Client: The target is a putative major capsid protein from Xenorhabdus, possibly just one domain: MVLNSVLKKIAIPKNTMKKLLELRQQKATFTDQMRSLLTKAEDEKRSLNTDEAKQFDELRNQSDALNAEIARYEALSDEERNQAKNQPASKNLTAW

The starting binder is a nanobody: QVQLQESGGGLVQAGGSLRLSCVASGRGFSEYAMVWFRQAPGKERKFVAAIFDKYTSYAESVKGRFTISRDNAKNTVHLQMNSLKPEDTAVYYCHSRHVLTDSKYWGKGTQVTVSS

Here is the predicted structure of the unmutated complex.
């Protein structure tokens, strides 16, 4: 049995939402790593060193690159929801 | 592990309004679909409304009267109930489902009583 009743009631394709959540998790991972670099330096009462600054900037670039992809999947999710609204609703409401 | 706590139930006259809240503990609130169910005495538990991300769905019996919303910063889902009728009398349960893993959790419920 695949994930069903709540997503069917909201009429969102599982695959699009799965990809979107995966991308959001990747972005959160990069953000957490950036925060860890800053927290370590702050705990040691110093600024980032040269290597740490390069790592931070690369993580920021990777995080920013995900923004465009996330926006694309958000738009796809909206479009797929709109298409579902234009069709008869699913009757699988008792599968809770 | 997620724990759910409902609040906002009570006694109200027909035609009145109530706002229910459900606060979730734990990480990843935005990855959960949040659902309200209700159970009248002697009846089975029935779907009321659901929200995931910006998307919502409602039981036909409550459309236009009830509004579900969420605040991910506060780990909270709300149910605004307007134009209440005696047939809305029930225990209202908050339910969460993780959209990828299908992990499921239930709150303890909050009583809503609508008098004539």
């Amino acid at each position: 049995m695949v994930l069903n009743s709540v997503l069917k009631k909201i009429a969102i394709p599982k695959n699009t939402m799965k990809k979107l959540l995966e991308l959001r998790q990747q972005k959160a991972t990069f953000t957490d790593q950036m925060r860890s670099l800053l927290t370590k330096a702050e705990d040691e009462k110093r600024s980032l060193n040269t290597d740490e600054a390069k790592q931070f900037d690369e993580l920021r670039n990777q995080s920013d690159a995900l923004n465009a992809e996330i926006a694309r999947y958000e738009a796809l999710s909206d479009e797929e929801r709109n298409q579902a609204k234009n069709q008869p609703a699913s009757k699988n409401l008792t599968a809770w | 592990q997620v724990q759910l706590q409902e609040s906002g139930g009570g006694l109200v006259q027909a035609g009145g309004s109530l706002r229910l809240s459900c606060v979730a503990s734990g990480r990843g609130f935005s990855e959960y679909a949040m659902v309200w169910f209700r159970q009248a005495p002697g009846k089975e538990r029935k779907f009321v409304a659901a929200i995931f991300d910006k998307y919502t769905s409602y039981a036909e019996s409550v459309k236009g009267r009830f509004t579900i919303s969420r605040d991910n910063a506060k780990n909270t889902v709300h149910l605004q109930m307007n134009s209440l009728k005696p047939e809305d009398t029930a225990v209202y349960y908050c339910h969460s489902r993780h959209v990828l893993t299908d992990s499921k959790y239930w709150g303890k419920g909050t009583q809503v009583t609508v008098s004539s």

Where is the site?

Consultant: It is mostly helical, spanning parts of target Val2 to Gln25 and Glu74 to Arg81. Numbering is sequential along each chain, not an antibody scheme. Every structure and effect on binding here comes from computation, not experiment.

Client: The start has no reliable pose, so its contacts are unknown. Could D53N, Y55F and S57D in CDR2 boost binding?

Consultant: No, they likely reduce it. The pose stays unresolved, leaving no contacts to explain why. The start remains the working design.

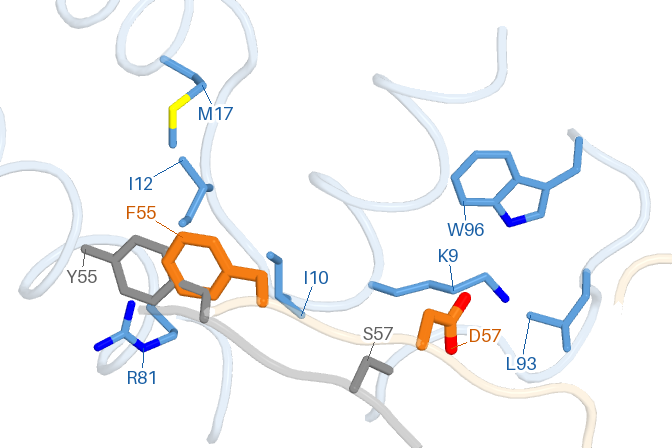
Y55F and S57D near target Lys9, Ile10 and Arg81, with old side chains gray, new ones orange and target residues blue. Here and below, any dashes link polar atoms that lie close in one sampled model; the text counts only contacts that most of the models share.

Client: Determine whether binding rises after K54R in CDR2 and R97M in CDR3, again with no known contacts.

Consultant: Yes, it is predicted to rise, and both are kept. A pose emerges: binder Arg54 forms a salt bridge with target Asp78 and a hydrogen bond to Glu74's backbone, despite the like charge of nearby Arg24. Binder Met97 lies against target Leu3 and Leu7. Either mutation could be responsible.

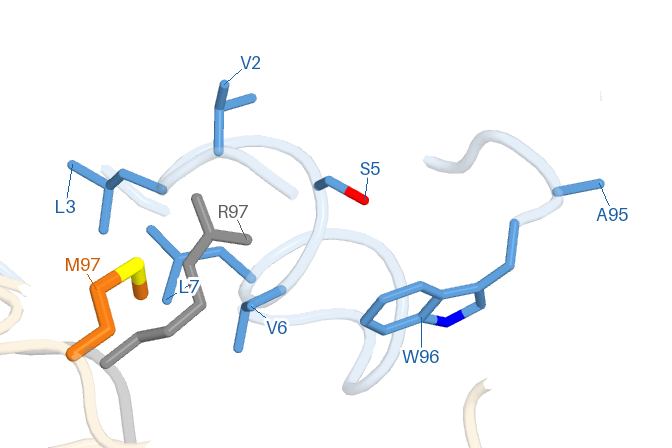
R97M near target Leu3, Val6 and Leu7.

Client: Binder Val99 in CDR3 touches target Leu21. Does V99L retain, exceed or fall short of the working design's binding?

Consultant: It exceeds it in the model and is carried forward. Leucine reaches target Lys14, Met17 and Lys18 as well, so its extra length probably covers more of the helix.

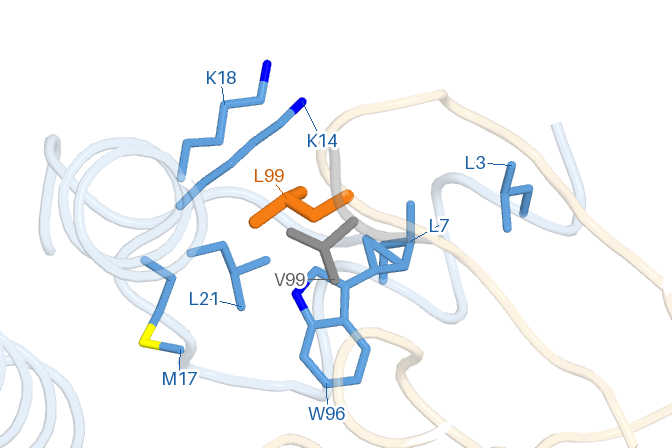
V99L near target Lys14, Met17, Lys18 and Leu21.

Client: Binder Asp53 touches target Met17 and pairs with Arg24. Binder Tyr55 touches target Ile12 and Arg81 and hydrogen-bonds to Ser77 and Asp78, while Met97 meets Leu3 and Leu7. Do D53E, Y55H and M97I make a stronger partner?

Consultant: No, a far weaker one is predicted, with no dependable pose. The three effects cannot be separated here.

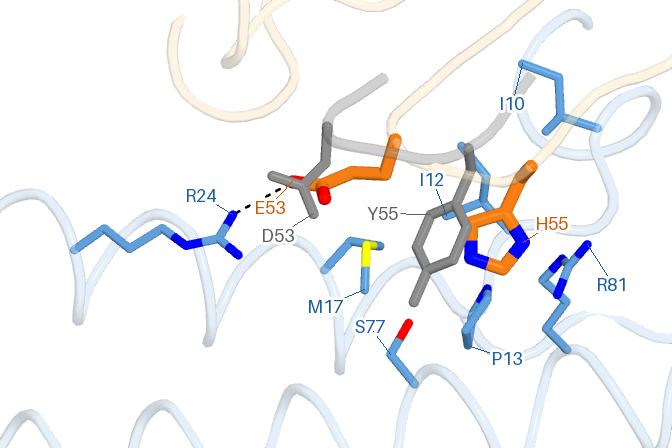
Y55H and D53E near target Met17, Arg24, Ser77 and Arg81.

Client: Binder Arg54 holds target Asp78 and Glu74's backbone. Which way does R54H shift affinity?

Consultant: Sharply downward in the prediction, and the pose is lost. Shorter and mostly neutral, histidine probably cannot replace that salt bridge.

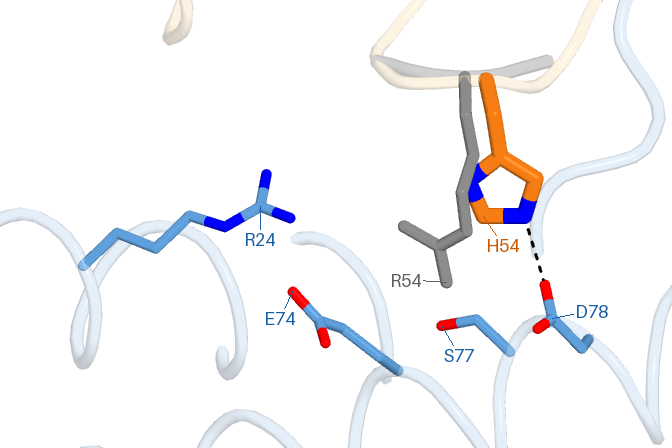
R54H near target Arg24, Glu74 and Asp78.

Client: In CDR3, Met97 touches target Leu3 and Leu7, Leu99 spans Lys14 to Leu21, and Lys104 touches Leu3. Could M97R, L99V and K104S boost binding?

Consultant: No, binding likely drops. Arg97 meets target Leu7 and Trp96, Val99 only Trp96, and Ser104 nothing consistently. Lost hydrophobic packing may outweigh a new salt bridge from binder Asp102 to target Lys14.

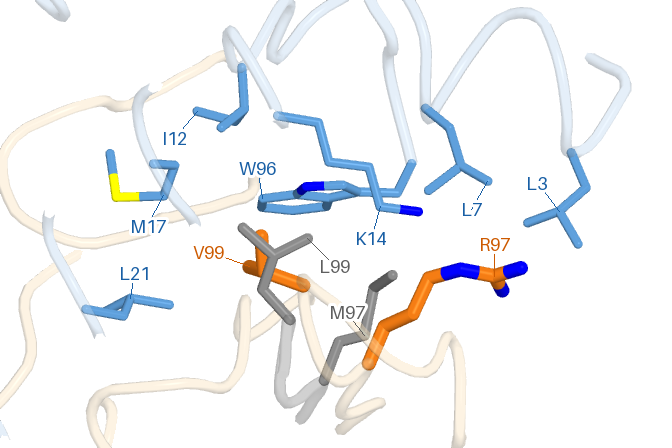
L99V and M97R near target Leu3, Leu7, Leu21 and Trp96.

Client: Binder Asp53 pairs with target Arg24; binder Ser57 touches target Ile10 and hydrogen-bonds to Lys9's backbone. Does binding rise after D53E and S57A?

Consultant: No, it is expected to fall. Glu53 keeps the salt bridge, but Ala57 merely rests against Lys9 and Ile10. Binder Arg54 and Tyr55 also lose hydrogen bonds to the target backbone. Either mutation might unsettle the loop.

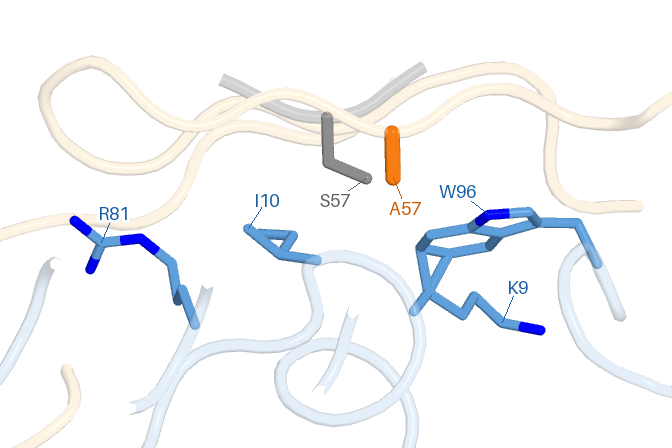
S57A near target Lys9 and Ile10.

Client: Starting from that same serine and its hydrogen bond, how does S57W compare with the working design?

Consultant: Its predicted binding falls short. Tryptophan touches target Ile10, Ile12 and Arg81, but the hydrogen bond goes, as does packing by binder Phe47 and Ala50. Its bulk probably displaces these neighbors.

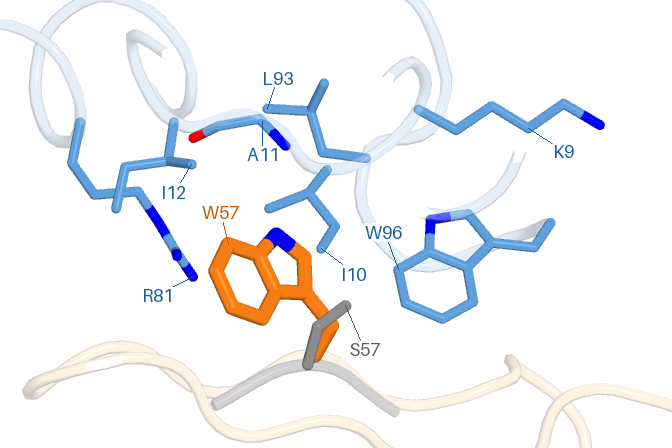
S57W near target Lys9, Ile10, Ile12 and Arg81.

Client: Does D53N alone, at the salt bridge to target Arg24, give a stronger partner?

Consultant: No, a much weaker one in the model, without a settled pose. Asparagine is similar in size but neutral, suggesting that the charge matters.

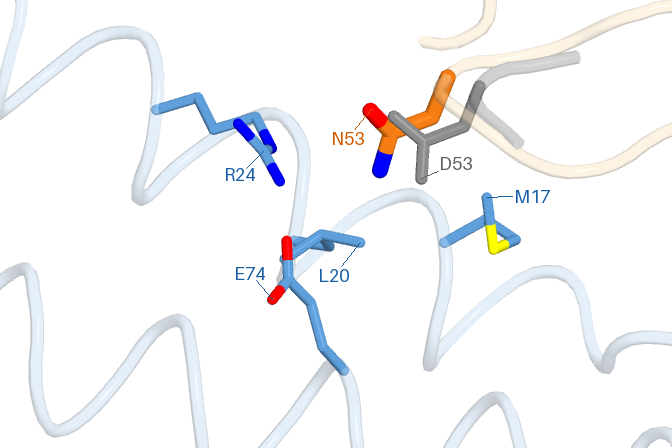
D53N near target Met17 and Arg24.

Client: Binder Tyr55 sits among target Ile12, Ser77, Asp78 and Arg81. Predict how Y55E shifts affinity.

Consultant: Affinity likely drops steeply, and no clear pose survives. Glutamate removes the ring and may be repelled by target Asp78.

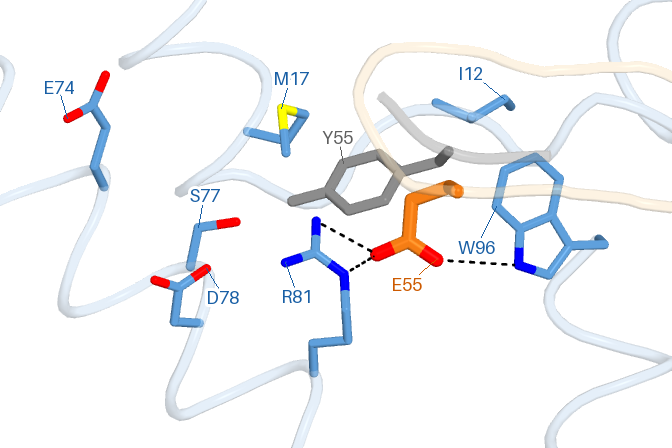
Y55E near target Ile12, Ser77, Asp78 and Arg81.

Client: Could D53T boost binding, where the aspartate meets target Met17 and Arg24?

Consultant: No, it likely reduces it greatly, and the pose becomes uncertain. Like asparagine, threonine offers Arg24 no countercharge, whereas glutamate preserves the bridge.

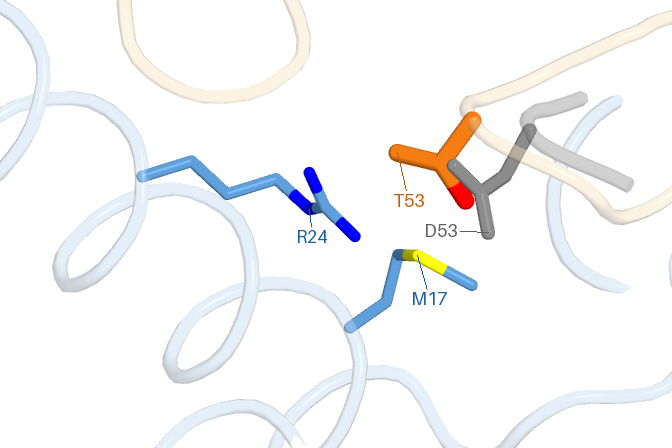
D53T near target Met17 and Arg24.

Client: Binder His95 in CDR3 has no consistent target contact. Determine whether binding rises after H95Y.

Consultant: Yes, computed binding rises, and this becomes the working design. The larger ring reaches target Val2, plausibly extending the hydrophobic interface, although binder Phe52 lets go of target Leu21.

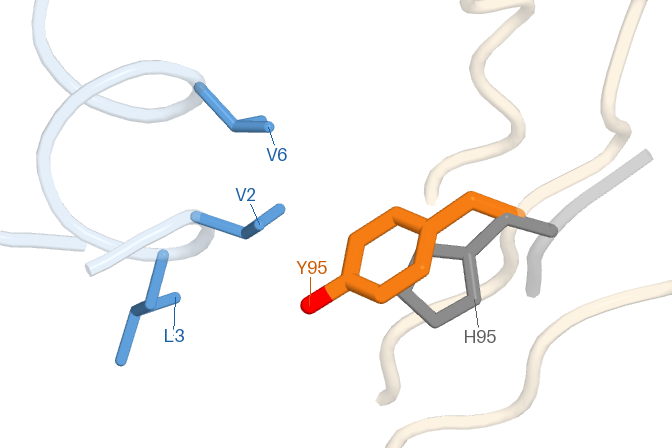
H95Y near target Val2, Leu3 and Val6.

Client: Binder Leu99 now touches target Lys14, Met17, Lys18, Leu21 and Trp96. Does L99V retain, exceed or fall short of that binding?

Consultant: It is predicted to fall short. Valine keeps only Leu21, and binder Leu100 loses target Glu22, supporting the idea that reach matters here.

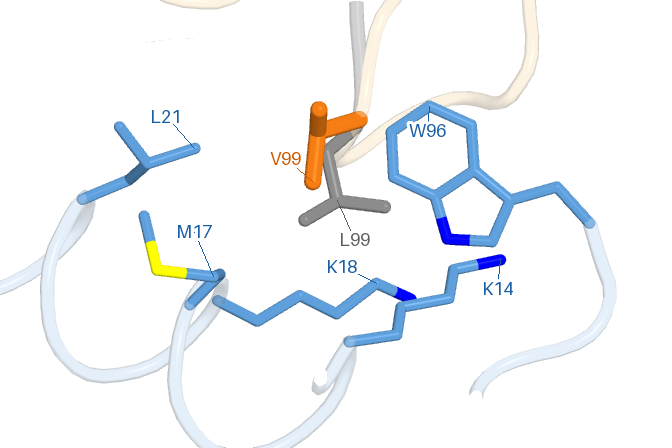
L99V near target Lys14, Met17, Lys18 and Leu21.

Client: Binder Phe52 in CDR2 contacts target Ile12, Met17 and Trp96, and Tyr95 contacts Val2. Do F52P and Y95D make a stronger partner?

Consultant: No, a far weaker one is expected, with no trustworthy pose. Both remove rings from hydrophobic contacts, and proline may distort the loop, but neither can be singled out.

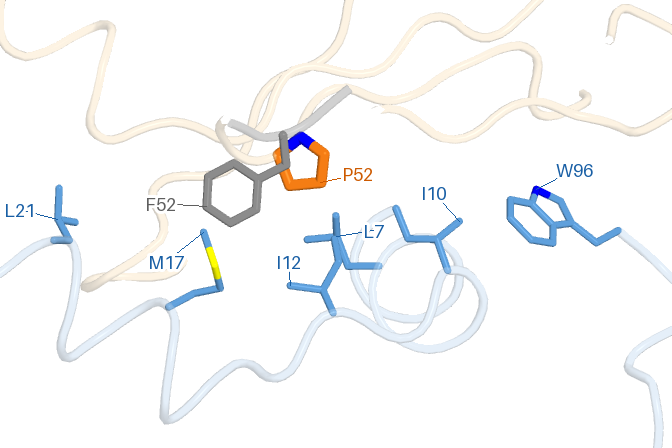
F52P near target Ile12, Met17 and Trp96.

Client: Binder Glu31 in CDR1 hydrogen-bonds to target Gln25, Arg54 pairs with target Asp78, and Thr56 has a backbone hydrogen bond with target Arg81. Which way do E31W, R54N and T56Q move affinity?

Consultant: Far downward, by prediction, leaving the pose undefined. Losing Arg54 might suffice, given R54H, but the others could contribute.

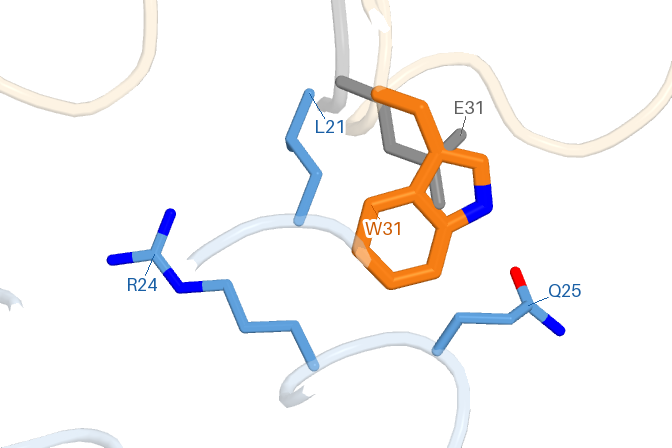
E31W near target Leu21, Arg24 and Gln25.

Client: Could Y55W boost binding, where tyrosine hydrogen-bonds to target Ser77 and Asp78?

Consultant: No, it likely weakens it greatly. Tryptophan still bonds to Asp78 and adds target Leu20, but loses the hydrogen bonds to Ser77 and Asp78's backbone. The site seems to need tyrosine's particular shape and hydroxyl.

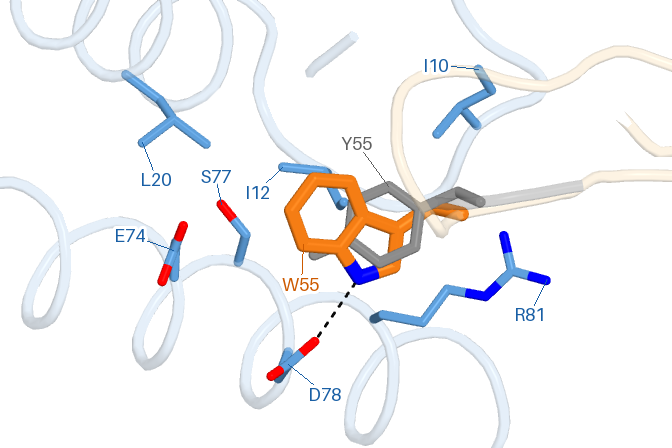
Y55W near target Leu20, Ser77, Asp78 and Arg81.

Client: Binder Gly28, Tyr58 and Asp102, one in each CDR, make no lasting target contact. Does binding rise after G28A, Y58E and D102N?

Consultant: Yes, modelled binding rises, and all three are kept. Only Asn102 grazes the target, at Leu3. Elsewhere, binder Phe52 trades target Trp96 for Leu7, and Phe37 and Lys104 each lose a contact. These shifts do not clearly explain the gain.

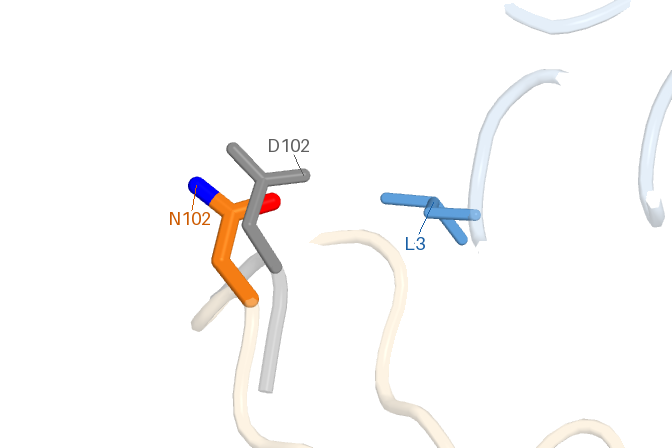
D102N near target Leu3.

Client: Binder Met97 lies against target Leu3, Val6 and Leu7. How does M97I compare with the working design?

Consultant: Its predicted binding falls far short, and the pose is no longer reliable. Isoleucine is also hydrophobic, so this patch probably needs methionine's flexible, unbranched shape.

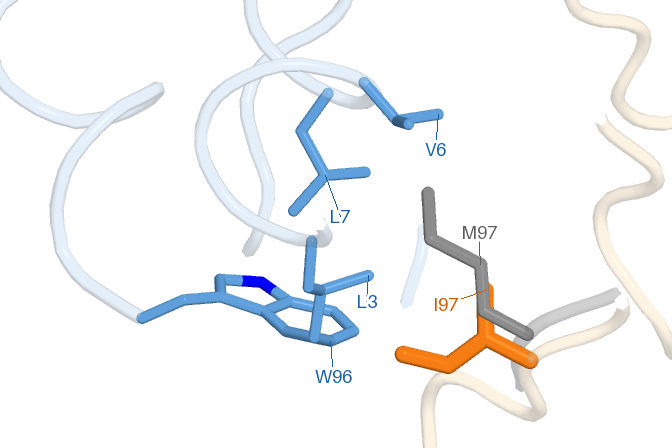
M97I near target Leu3, Val6 and Leu7.

Client: Which design is best overall?

Consultant: The one carrying G28A, K54R, Y58E, H95Y, R97M, V99L and D102N: QVQLQESGGGLVQAGGSLRLSCVASGRAFSEYAMVWFRQAPGKERKFVAAIFDRYTSEAESVKGRFTISRDNAKNTVHLQMNSLKPEDTAVYYCYSMHLLTNSKYWGKGTQVTVSS

Its predicted binding is far better than the start's, with moderate confidence in the interface.

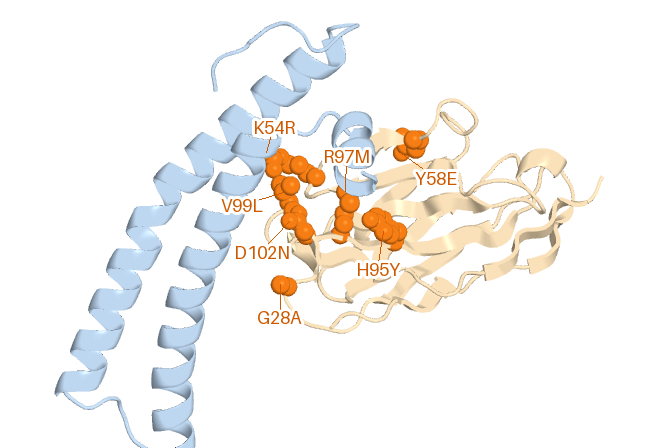
The final complex, with the target pale blue, the binder pale orange and side chains that differ from the start as orange spheres.

Client: What does this target want from a binder?

Consultant: The predictions favor well-fitted hydrophobic side chains along the target's N-terminal helices: Tyr95 on Val2, flexible Met97 on Leu3, Val6 and Leu7, and Leu99 reaching from Lys14 to Leu21. Binder Phe52 also packs here, though it is never changed alone.

In CDR2, they favor precise polar pairing: acidic Asp53 for target Arg24, long, positive Arg54 for Asp78, Tyr55 for Ser77 and Asp78, and small Ser57 for Lys9's backbone.

They disfavor neutral residues at binder positions 53 and 54, glutamate or tryptophan at 55, bulk at 57, and isoleucine at 97 or valine at 99.